# Side-chain swaps in a minibinder against a CheW-like protein

The surface this binder covers is made largely of loops, with a few strand and helix residues alongside, and it is rich in prolines and other nonpolar side chains. It belongs to a CheW-like domain-containing protein from Acidiferrobacter.

Target sequence: MALASDRVHALLLPVCDRYLLVPSALVAEVGVVETLTPLPLSPPWVLGVMGWRSRPIAVCDLGRFWGPPATIGPKSRVAVFYPLPGRAPTEFFAILTNAEPQSRTIEAPSVLLTDEDAVHPYLTVSLDIDGKRAGIPDLAGLKELFYDPVAAEAP

The binder has 65 residues and two main helices.

Starting design: LRPYGEKYTRKEKLEGLKPPEKLVRQSFRNADYLFKNGKISLKEYKQYRKMIEKAHKIIKEYKNQ

Computed backbone of the complex, before any changes:
Amino acid sequence: MALASDRVHALLLPVCDRYLLVPSALVAEVGVVETLTPLPLSPPWVLGVMGWRSRPIAVCDLGRFWGPPATIGPKSRVAVFYPLPGRAPTEFFAILTNAEPQSRTIEAPSVLLTDEDAVHPYLTVSLDIDGKRAGIPDLAGLKELFYDPVAAEAP
Amino acid sequence: LRPYGEKYTRKEKLEGLKPPEKLVRQSFRNADYLFKNGKISLKEYKQYRKMIEKAHKIIKEYKNQ
Repeated sequence: MALASDRVHALLLPVCDRYLLVPSALVAEVGVVETLTPLPLSPPWVLGVMGWRSRPIAVCDLGRFWGPPATIGPKSRVAVFYPLPGRAPTEFFAILTNAEPQSRTIEAPSVLLTDEDAVHPYLTVSLDIDGKRAGIPDLAGLKELFYDPVAAEAP
Repeated sequence: LRPYGEKYTRKEKLEGLKPPEKLVRQSFRNADYLFKNGKISLKEYKQYRKMIEKAHKIIKEYKNQ
């Protein structure tokens, strides 16, 4: 996430009790929640797999790390992300959102950093955007998380 | 700051986000682990494997034609 630029076109993804602030360029599509196929014995934050553009993609509930499990309802959306840097061009994934994401143009350094405790896993920075509690996702941590940390290869 | 794990770590070699096929393999490994370590019975183990196999077939069908 390049927060050092003068202007960043971003999305606020409502997740749990706050927003994830991500560059718009990382998100391929925001859509409705399709039929999810749950995977038995998967981590609780992995909701399952849905179809998207004729491919299966994983759908994750990142808010699970900060609060109770998400409830999927009529306002729920999935934000489908492009593969993270260094990944194959077909490795899309989705994050469940509570409602339609909001677009913002963010000007650094006009972003108001907060000093609240950093006890929210997978968030690197806490921010206040237009009175909204937001956080910037720790993409490196998410990559490690998605690789099944319990079964990760030894060094 | 650069991502945790080095550009060429074994985590990087496992690719970033796991495709659904790898998530299915993870579920199978978790069932095997629980059974091998006495956390679930043989009956529970067989039930989990059957459920994971069913999910795997459904997931494979998401591709068009």

All structures and binding outcomes here are computer predictions, not measurements. Each step makes one or two swaps in the template, meaning the best design so far, and is judged against it. The starting design is the first template.

## Step 1: R10->K

Binder R10, in helix 1, has no steady contact with the target. Owing to R10->K, the complex is predicted to weaken, and the template stays. The variant cannot be placed on the target with confidence. Both side chains are positive, and the contacts do not explain the loss.

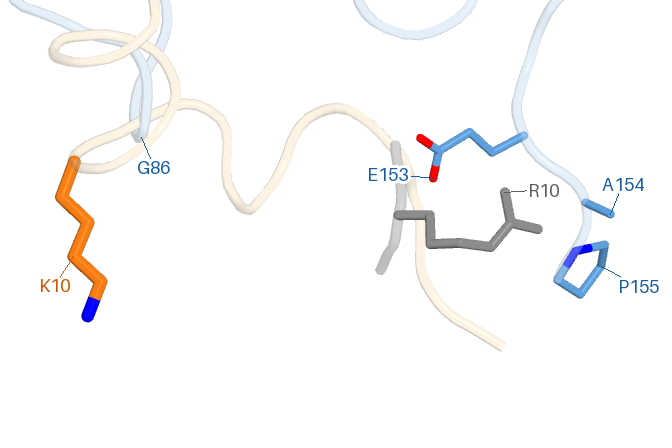
R10->K laid onto the template's pose, with the old side chain gray, the new one orange, and target G86, E153, A154 and P155 blue. Throughout, dashed lines are the polar contacts of just the one model drawn; the text follows the consensus of the predictions, so the two can differ.

## Step 2: L23->K

Binder L23, in helix 1, rests against target L39. With L23->K in place, the binder is expected to bind far worse, so leucine stays. No reliable binding geometry emerges. The likely cost is putting a charge where two nonpolar side chains had met.

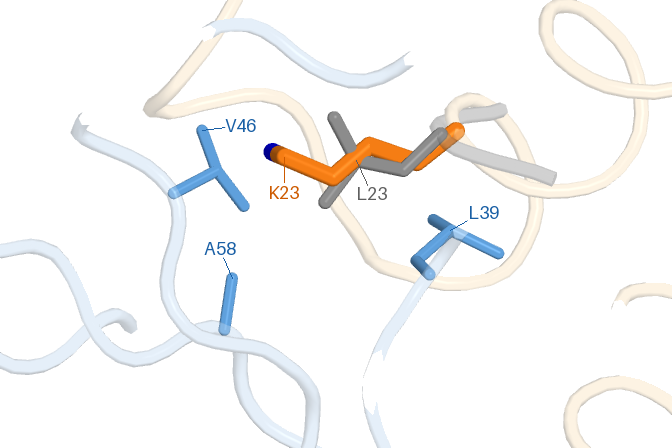
L23->K beside target L39, V46 and A58.

## Step 3: N30->P

Binder N30, in helix 1, hydrogen-bonds to the backbone of target L41. The predicted effect of N30->P on binding is strongly negative, and the swap is dropped. The variant's position is uncertain. Proline cannot replace that bond and lacks the backbone NH a helix needs, so it may disturb both contact and fold.

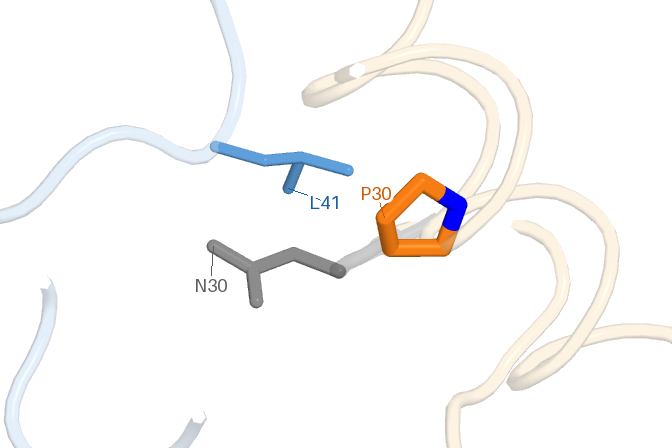
N30->P laid onto the template's pose, near target L41.

## Step 4: E12->F and S27->H

In binder helix 1, E12 has no consistent partner, while S27 hydrogen-bonds to the backbone of target P40. In the prediction, this pair seems to hurt binding badly, and neither swap is kept. No dependable pose results. Histidine may be too bulky for serine's place, though the phenylalanine could share the blame.

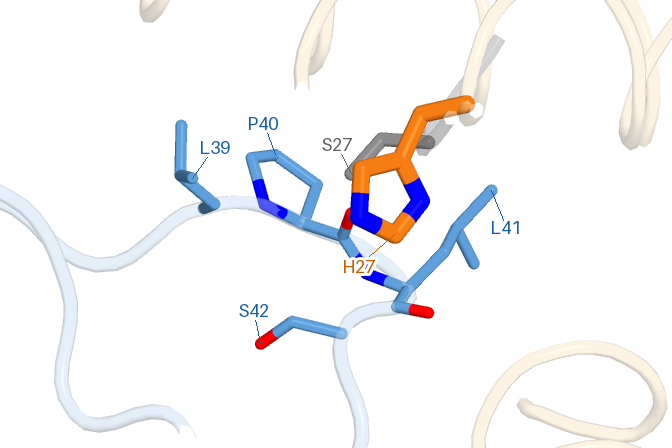
S27->H beside target L39, P40, L41 and S42.

## Step 5: R10->K and Y62->K

Binder R10 lacks a steady contact, but Y62, in helix 2, hydrogen-bonds to target T37 and lies against V49, M50, G51 and P56. Owing to the two lysines, the modelled complex weakens, and the template stands. The new contacts are unresolved. Losing the ring plausibly costs packing, but R10->K is unfavorable alone, so the two effects cannot be separated.

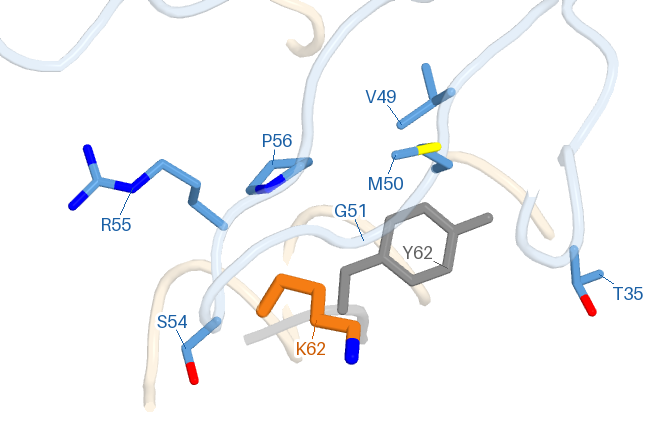
Y62->K with target V49, M50, G51 and P56 among its neighbors.

## Step 6: Y62->F

This swap keeps the ring of binder Y62 and removes the hydroxyl, its likely link to target T37. With Y62->F in place, the binder is predicted to bind worse, so tyrosine stays. The variant finds no convincing placement. The loss suggests that the polar tip contributes something a ring alone cannot.

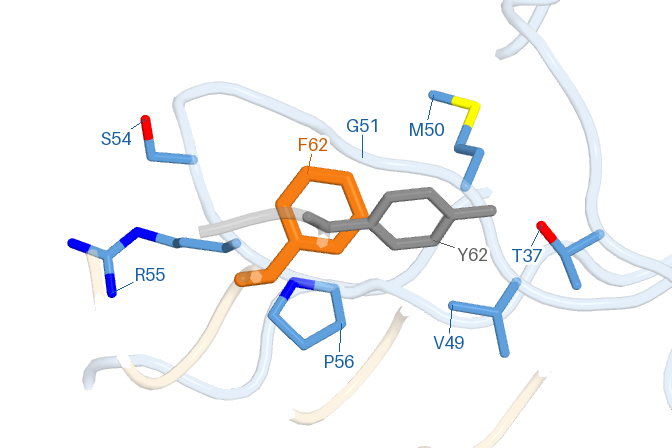
Y62->F near target T37, V49, G51 and P56.

## Step 7: S27->L

Binder S27, bonded to the backbone of target P40, now changes alone. The computed effect of S27->L on binding is negative, and serine is retained. There is no trustworthy pose to inspect, but leucine's side chain cannot hydrogen-bond and probably crowds the target loop.

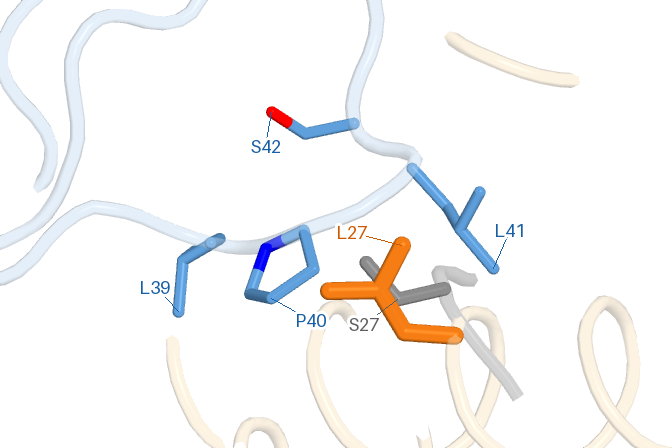
S27->L beside target L39 through S42.

## Step 8: G16->Q and A55->Y

Binder G16, in helix 1, grazes target R87 and E91, while binder A55, in helix 2, brushes target T37 through P40. The pair seems to hurt predicted binding severely and is discarded. How the variant would sit is unclear. Small residues may let the helices approach closely, though either enlargement could be responsible.

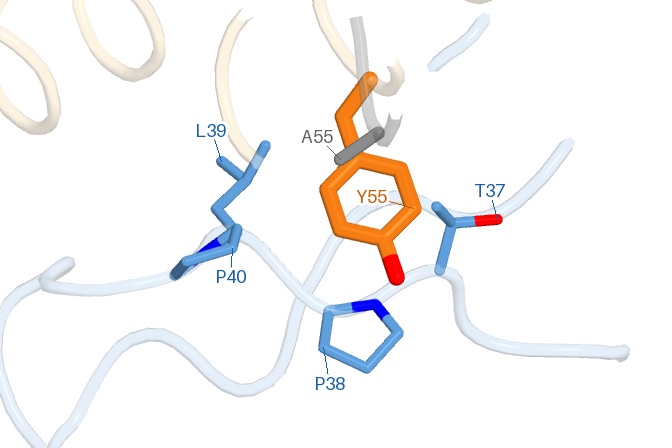
A55->Y beside target T37, P38, L39 and P40.

## Step 9: S27->I

Isoleucine now replaces binder S27, the hydrogen-bond partner of target P40. Owing to S27->I, the complex is expected to weaken, and the template is unchanged. The pose is again uncertain. Like leucine, isoleucine adds bulk and removes the hydroxyl, which suggests that nonpolar surface is a poor substitute for a small polar group here.

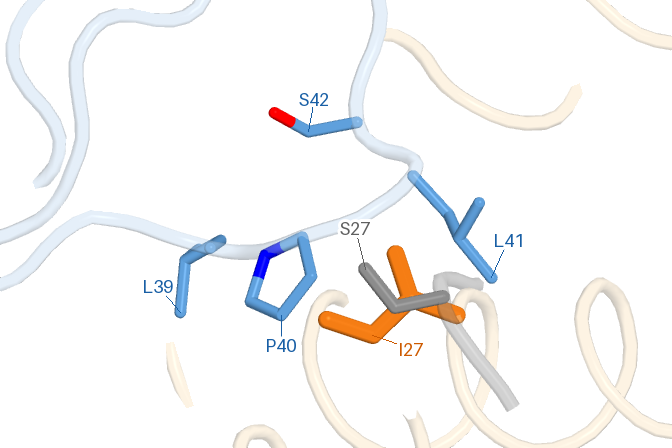
S27->I with target L39, P40, L41 and S42.

## Step 10: Y4->W

Binder Y4 sits in a loop, without a lasting target contact. With Y4->W in place, the binder is predicted to bind about the same, and the template keeps tyrosine. The pose shifts, yet tryptophan finds no steady partner either, which may be why the larger ring adds nothing.

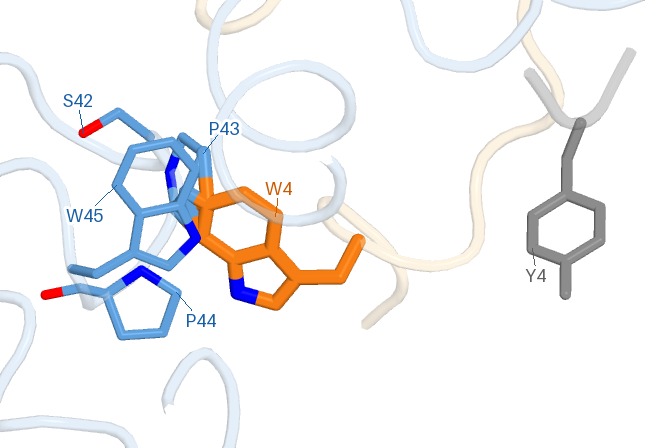
Y4->W, with the old binder laid onto the new pose, near target S42, P43, P44 and W45.

## Step 11: Y48->G

Binder Y48, in helix 2, leans on target L41. The modelled effect of Y48->G on binding is negative, so the swap is set aside. No clear arrangement is obtained. Glycine probably leaves the target leucine less covered, and its flexibility may loosen the helix.

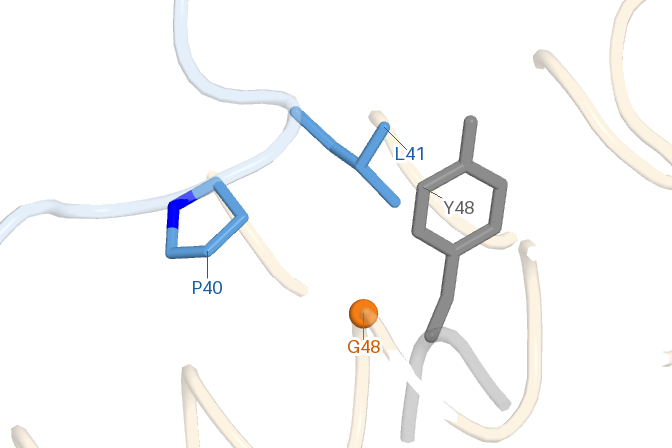
Y48->G beside target P40 and L41.

## Step 12: P20->G and L34->I

In binder helix 1, P20 touches target V49, P56 and I57, and L34 touches target L41. As computed, the pair seems to hurt binding and is not adopted. Its contacts cannot be read reliably. Glycine removes nonpolar surface and isoleucine branches closer to the backbone than leucine, so either might spoil the fit.

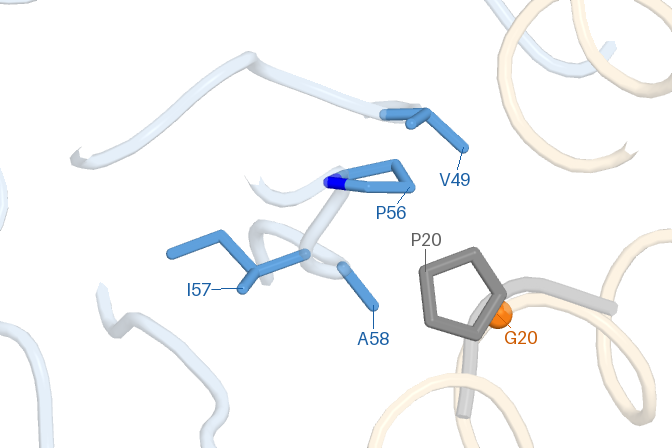
P20->G beside target V49, P56, I57 and A58.

## Step 13: L17->R and L34->I

Binder L17, in helix 1, nestles against target F93 and F146, while binder L34 meets target L41. Owing to these swaps, the predicted complex weakens, and both leucines stay. The variant has no well-defined placement. Arginine may suit the nonpolar patch poorly, but L34->I, present in both this step and the previous one, could also be responsible.

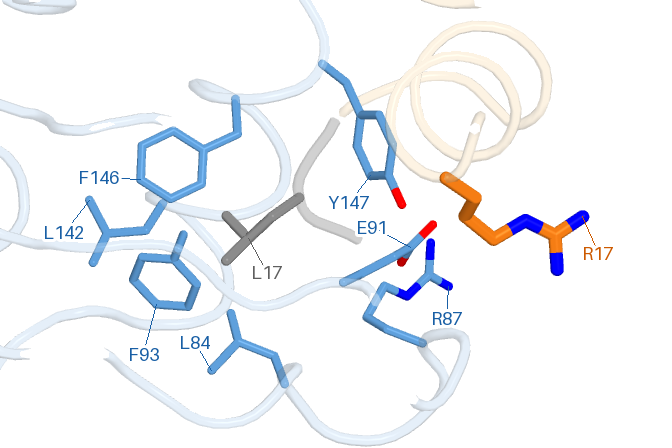
L17->R laid onto the template's pose, near target R87, E91, F93 and F146.

## Step 14: Y48->I and I59->Y

In binder helix 2, Y48 contacts target L41, and I59 contacts target V49 and P56. With the two residue types exchanged, the binder is expected to bind far worse, and the template holds. No credible pose appears. The composition is unchanged, so the shape at each site probably matters, though neither swap is isolated.

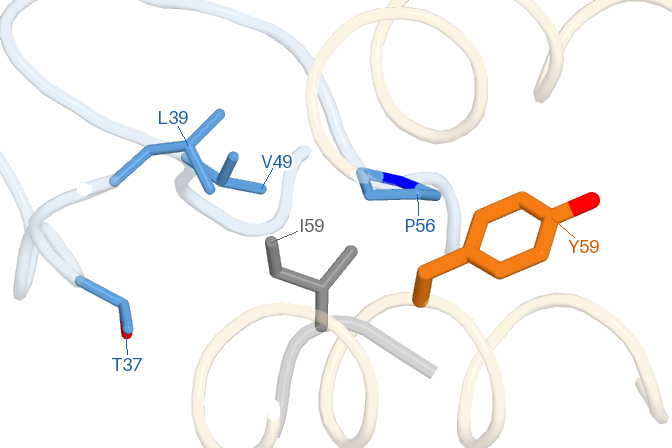
I59->Y beside target T37, L39, V49 and P56.

## Step 15: Y8->F and P19->E

Binder Y8, in a loop, has no stable contact, and binder P19, in helix 1, only skims target E91. The predicted effect of the pair on binding is strongly positive, and this design becomes the template.

The pose shifts. Binder F8 settles against target R55, P89 and T90, while binder E19 lies along target R87 and F146 and forms a salt bridge with R87. Elsewhere, binder Y4 meets target W52 and R53, hydrogen-bonding to the latter, and binder P20 loses its packing against target V49, P56 and I57.

A newly engaged ring and a complementary charge plausibly both help, and removing a proline may change how helix 1 sits. Neither swap can take the credit alone.

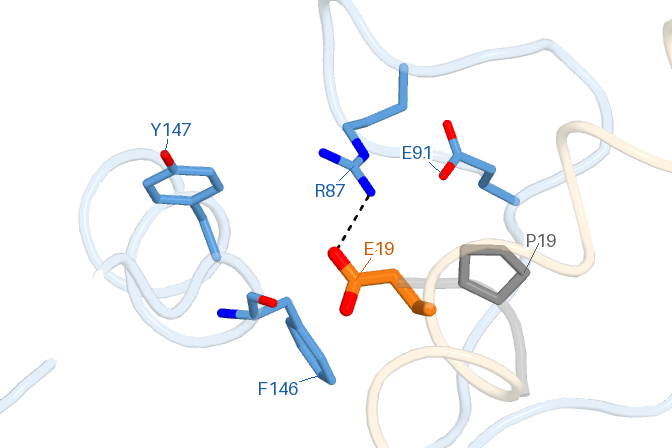
P19->E beside target R87, E91, F146 and Y147.

## Step 16: N30->M and Y62->E

In the new template, binder N30 still bonds to the backbone of target L41. Binder Y62 now covers target S54, R55 and P56 and hydrogen-bonds to R55. This pair seems to hurt modelled binding greatly and is rejected. The variant cannot be positioned reliably. Methionine gives up a polar amide and glutamate a broad ring, and any attraction to target R55 apparently fails to compensate.

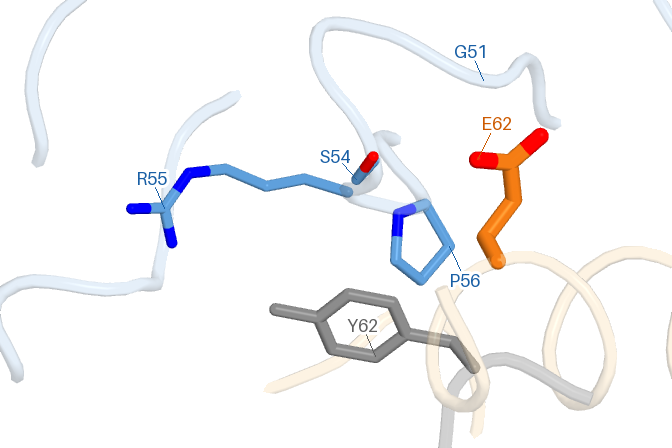
Y62->E beside target G51, S54, R55 and P56.

## Step 17: K63->V

Binder K63, near the end of helix 2, makes no regular target contact. Owing to K63->V, the complex is predicted to weaken sharply, so lysine stays.

Valine has no steady partner either. Binder Q26 gains contact with target A152, but binder Y4 loses its hydrogen bond to target R53, and binder E12 and I58 part from target P89 and P56, respectively. Valine's low helix preference might have indirect effects, but the local contacts offer no explanation.

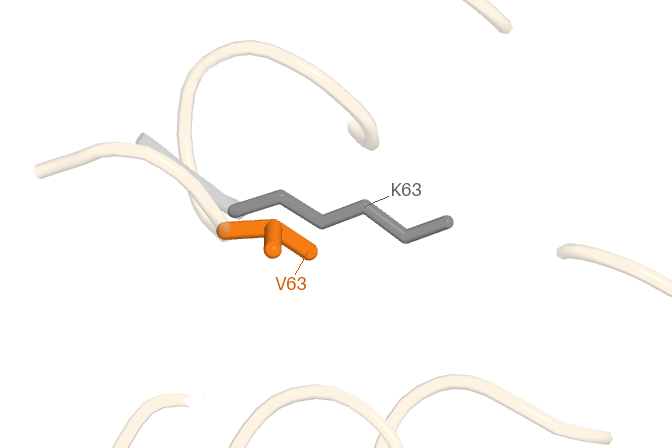
K63->V, with no target residue close enough to be drawn.

## Step 18: S27->Y

Binder S27 now touches target L39 as well as bonding to the P40 backbone. With S27->Y in place, the binder is computed to bind far worse, and serine remains. No settled pose is found. As with the other larger replacements here, crowding and loss of the close hydrogen bond are likely causes.

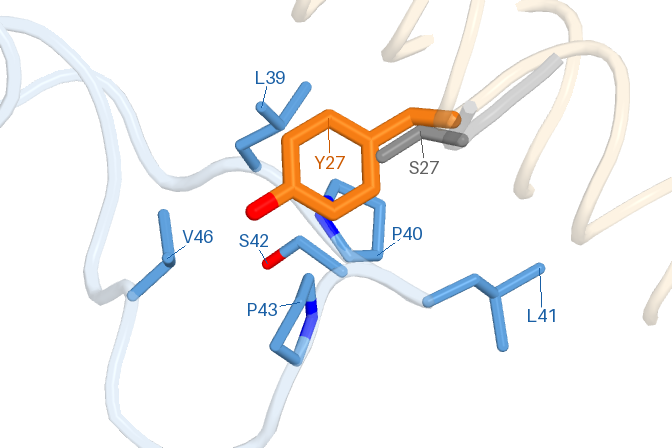
S27->Y laid onto the template's pose, near target L39 through P43 and V46.

## Step 19: P20->I

Binder P20 now has only glancing contact with target P56, I57 and A58. The predicted effect of P20->I on binding is positive, and the swap joins the template.

Binder I20 presses against target I57 and A58. Binder E19 gains contact with target Y147 and binder L23 with target P43, while binder Y4 lets go of target W52 and R53. Isoleucine probably reaches a nonpolar strand surface that proline leaves underfilled. That fits the loss with glycine in step 12, although that step includes a second swap and uses an earlier template.

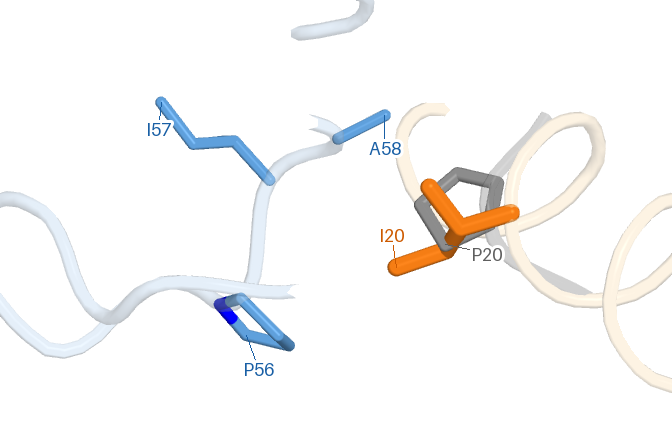
P20->I beside target P56, I57 and A58.

## The resulting design

The best design carries Y8->F, P19->E and P20->I, and is predicted to bind far better than the start, with a confidently modelled interface.

Final sequence: LRPYGEKFTRKEKLEGLKEIEKLVRQSFRNADYLFKNGKISLKEYKQYRKMIEKAHKIIKEYKNQ

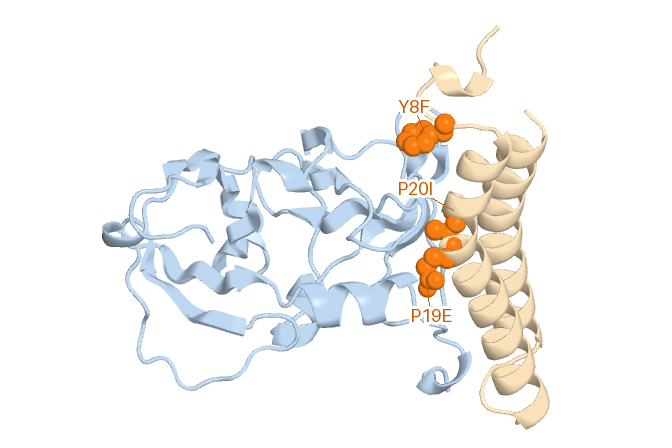
The whole final complex, with the target pale blue, the binder pale orange, and side chains that differ from the start as orange spheres.

## What this target wants from a binder

Along the target loop from L39 to L41, the predictions favor hydrogen bonds to the backbone, surrounded by nonpolar packing. Binder S27 and N30 supply the bonds, while V24, L34, Y48, M51 and I52 supply the packing. The case for a small polar residue is clearest at position 27.

Around target R55 to A58, they favor an aliphatic side chain at binder position 20 and tyrosine at 62, with binder L17 and I59 against target P56. Binder L23, now against target P43 and V46, is best left nonpolar. Binder F8 and E19 are favored as a pair: the ring ends up on target P89, T90 and F92, and the glutamate on target Y147. The salt bridge seen in step 15 is not among the final design's steady contacts.

The predictions disfavor bulk at binder position 27, lysine at 23, proline at 30, glycine at 48, and enlarging 16 and 55 together. They also caution against treating residues outside the interface as free to change, since R10->K and K63->V both lower predicted binding.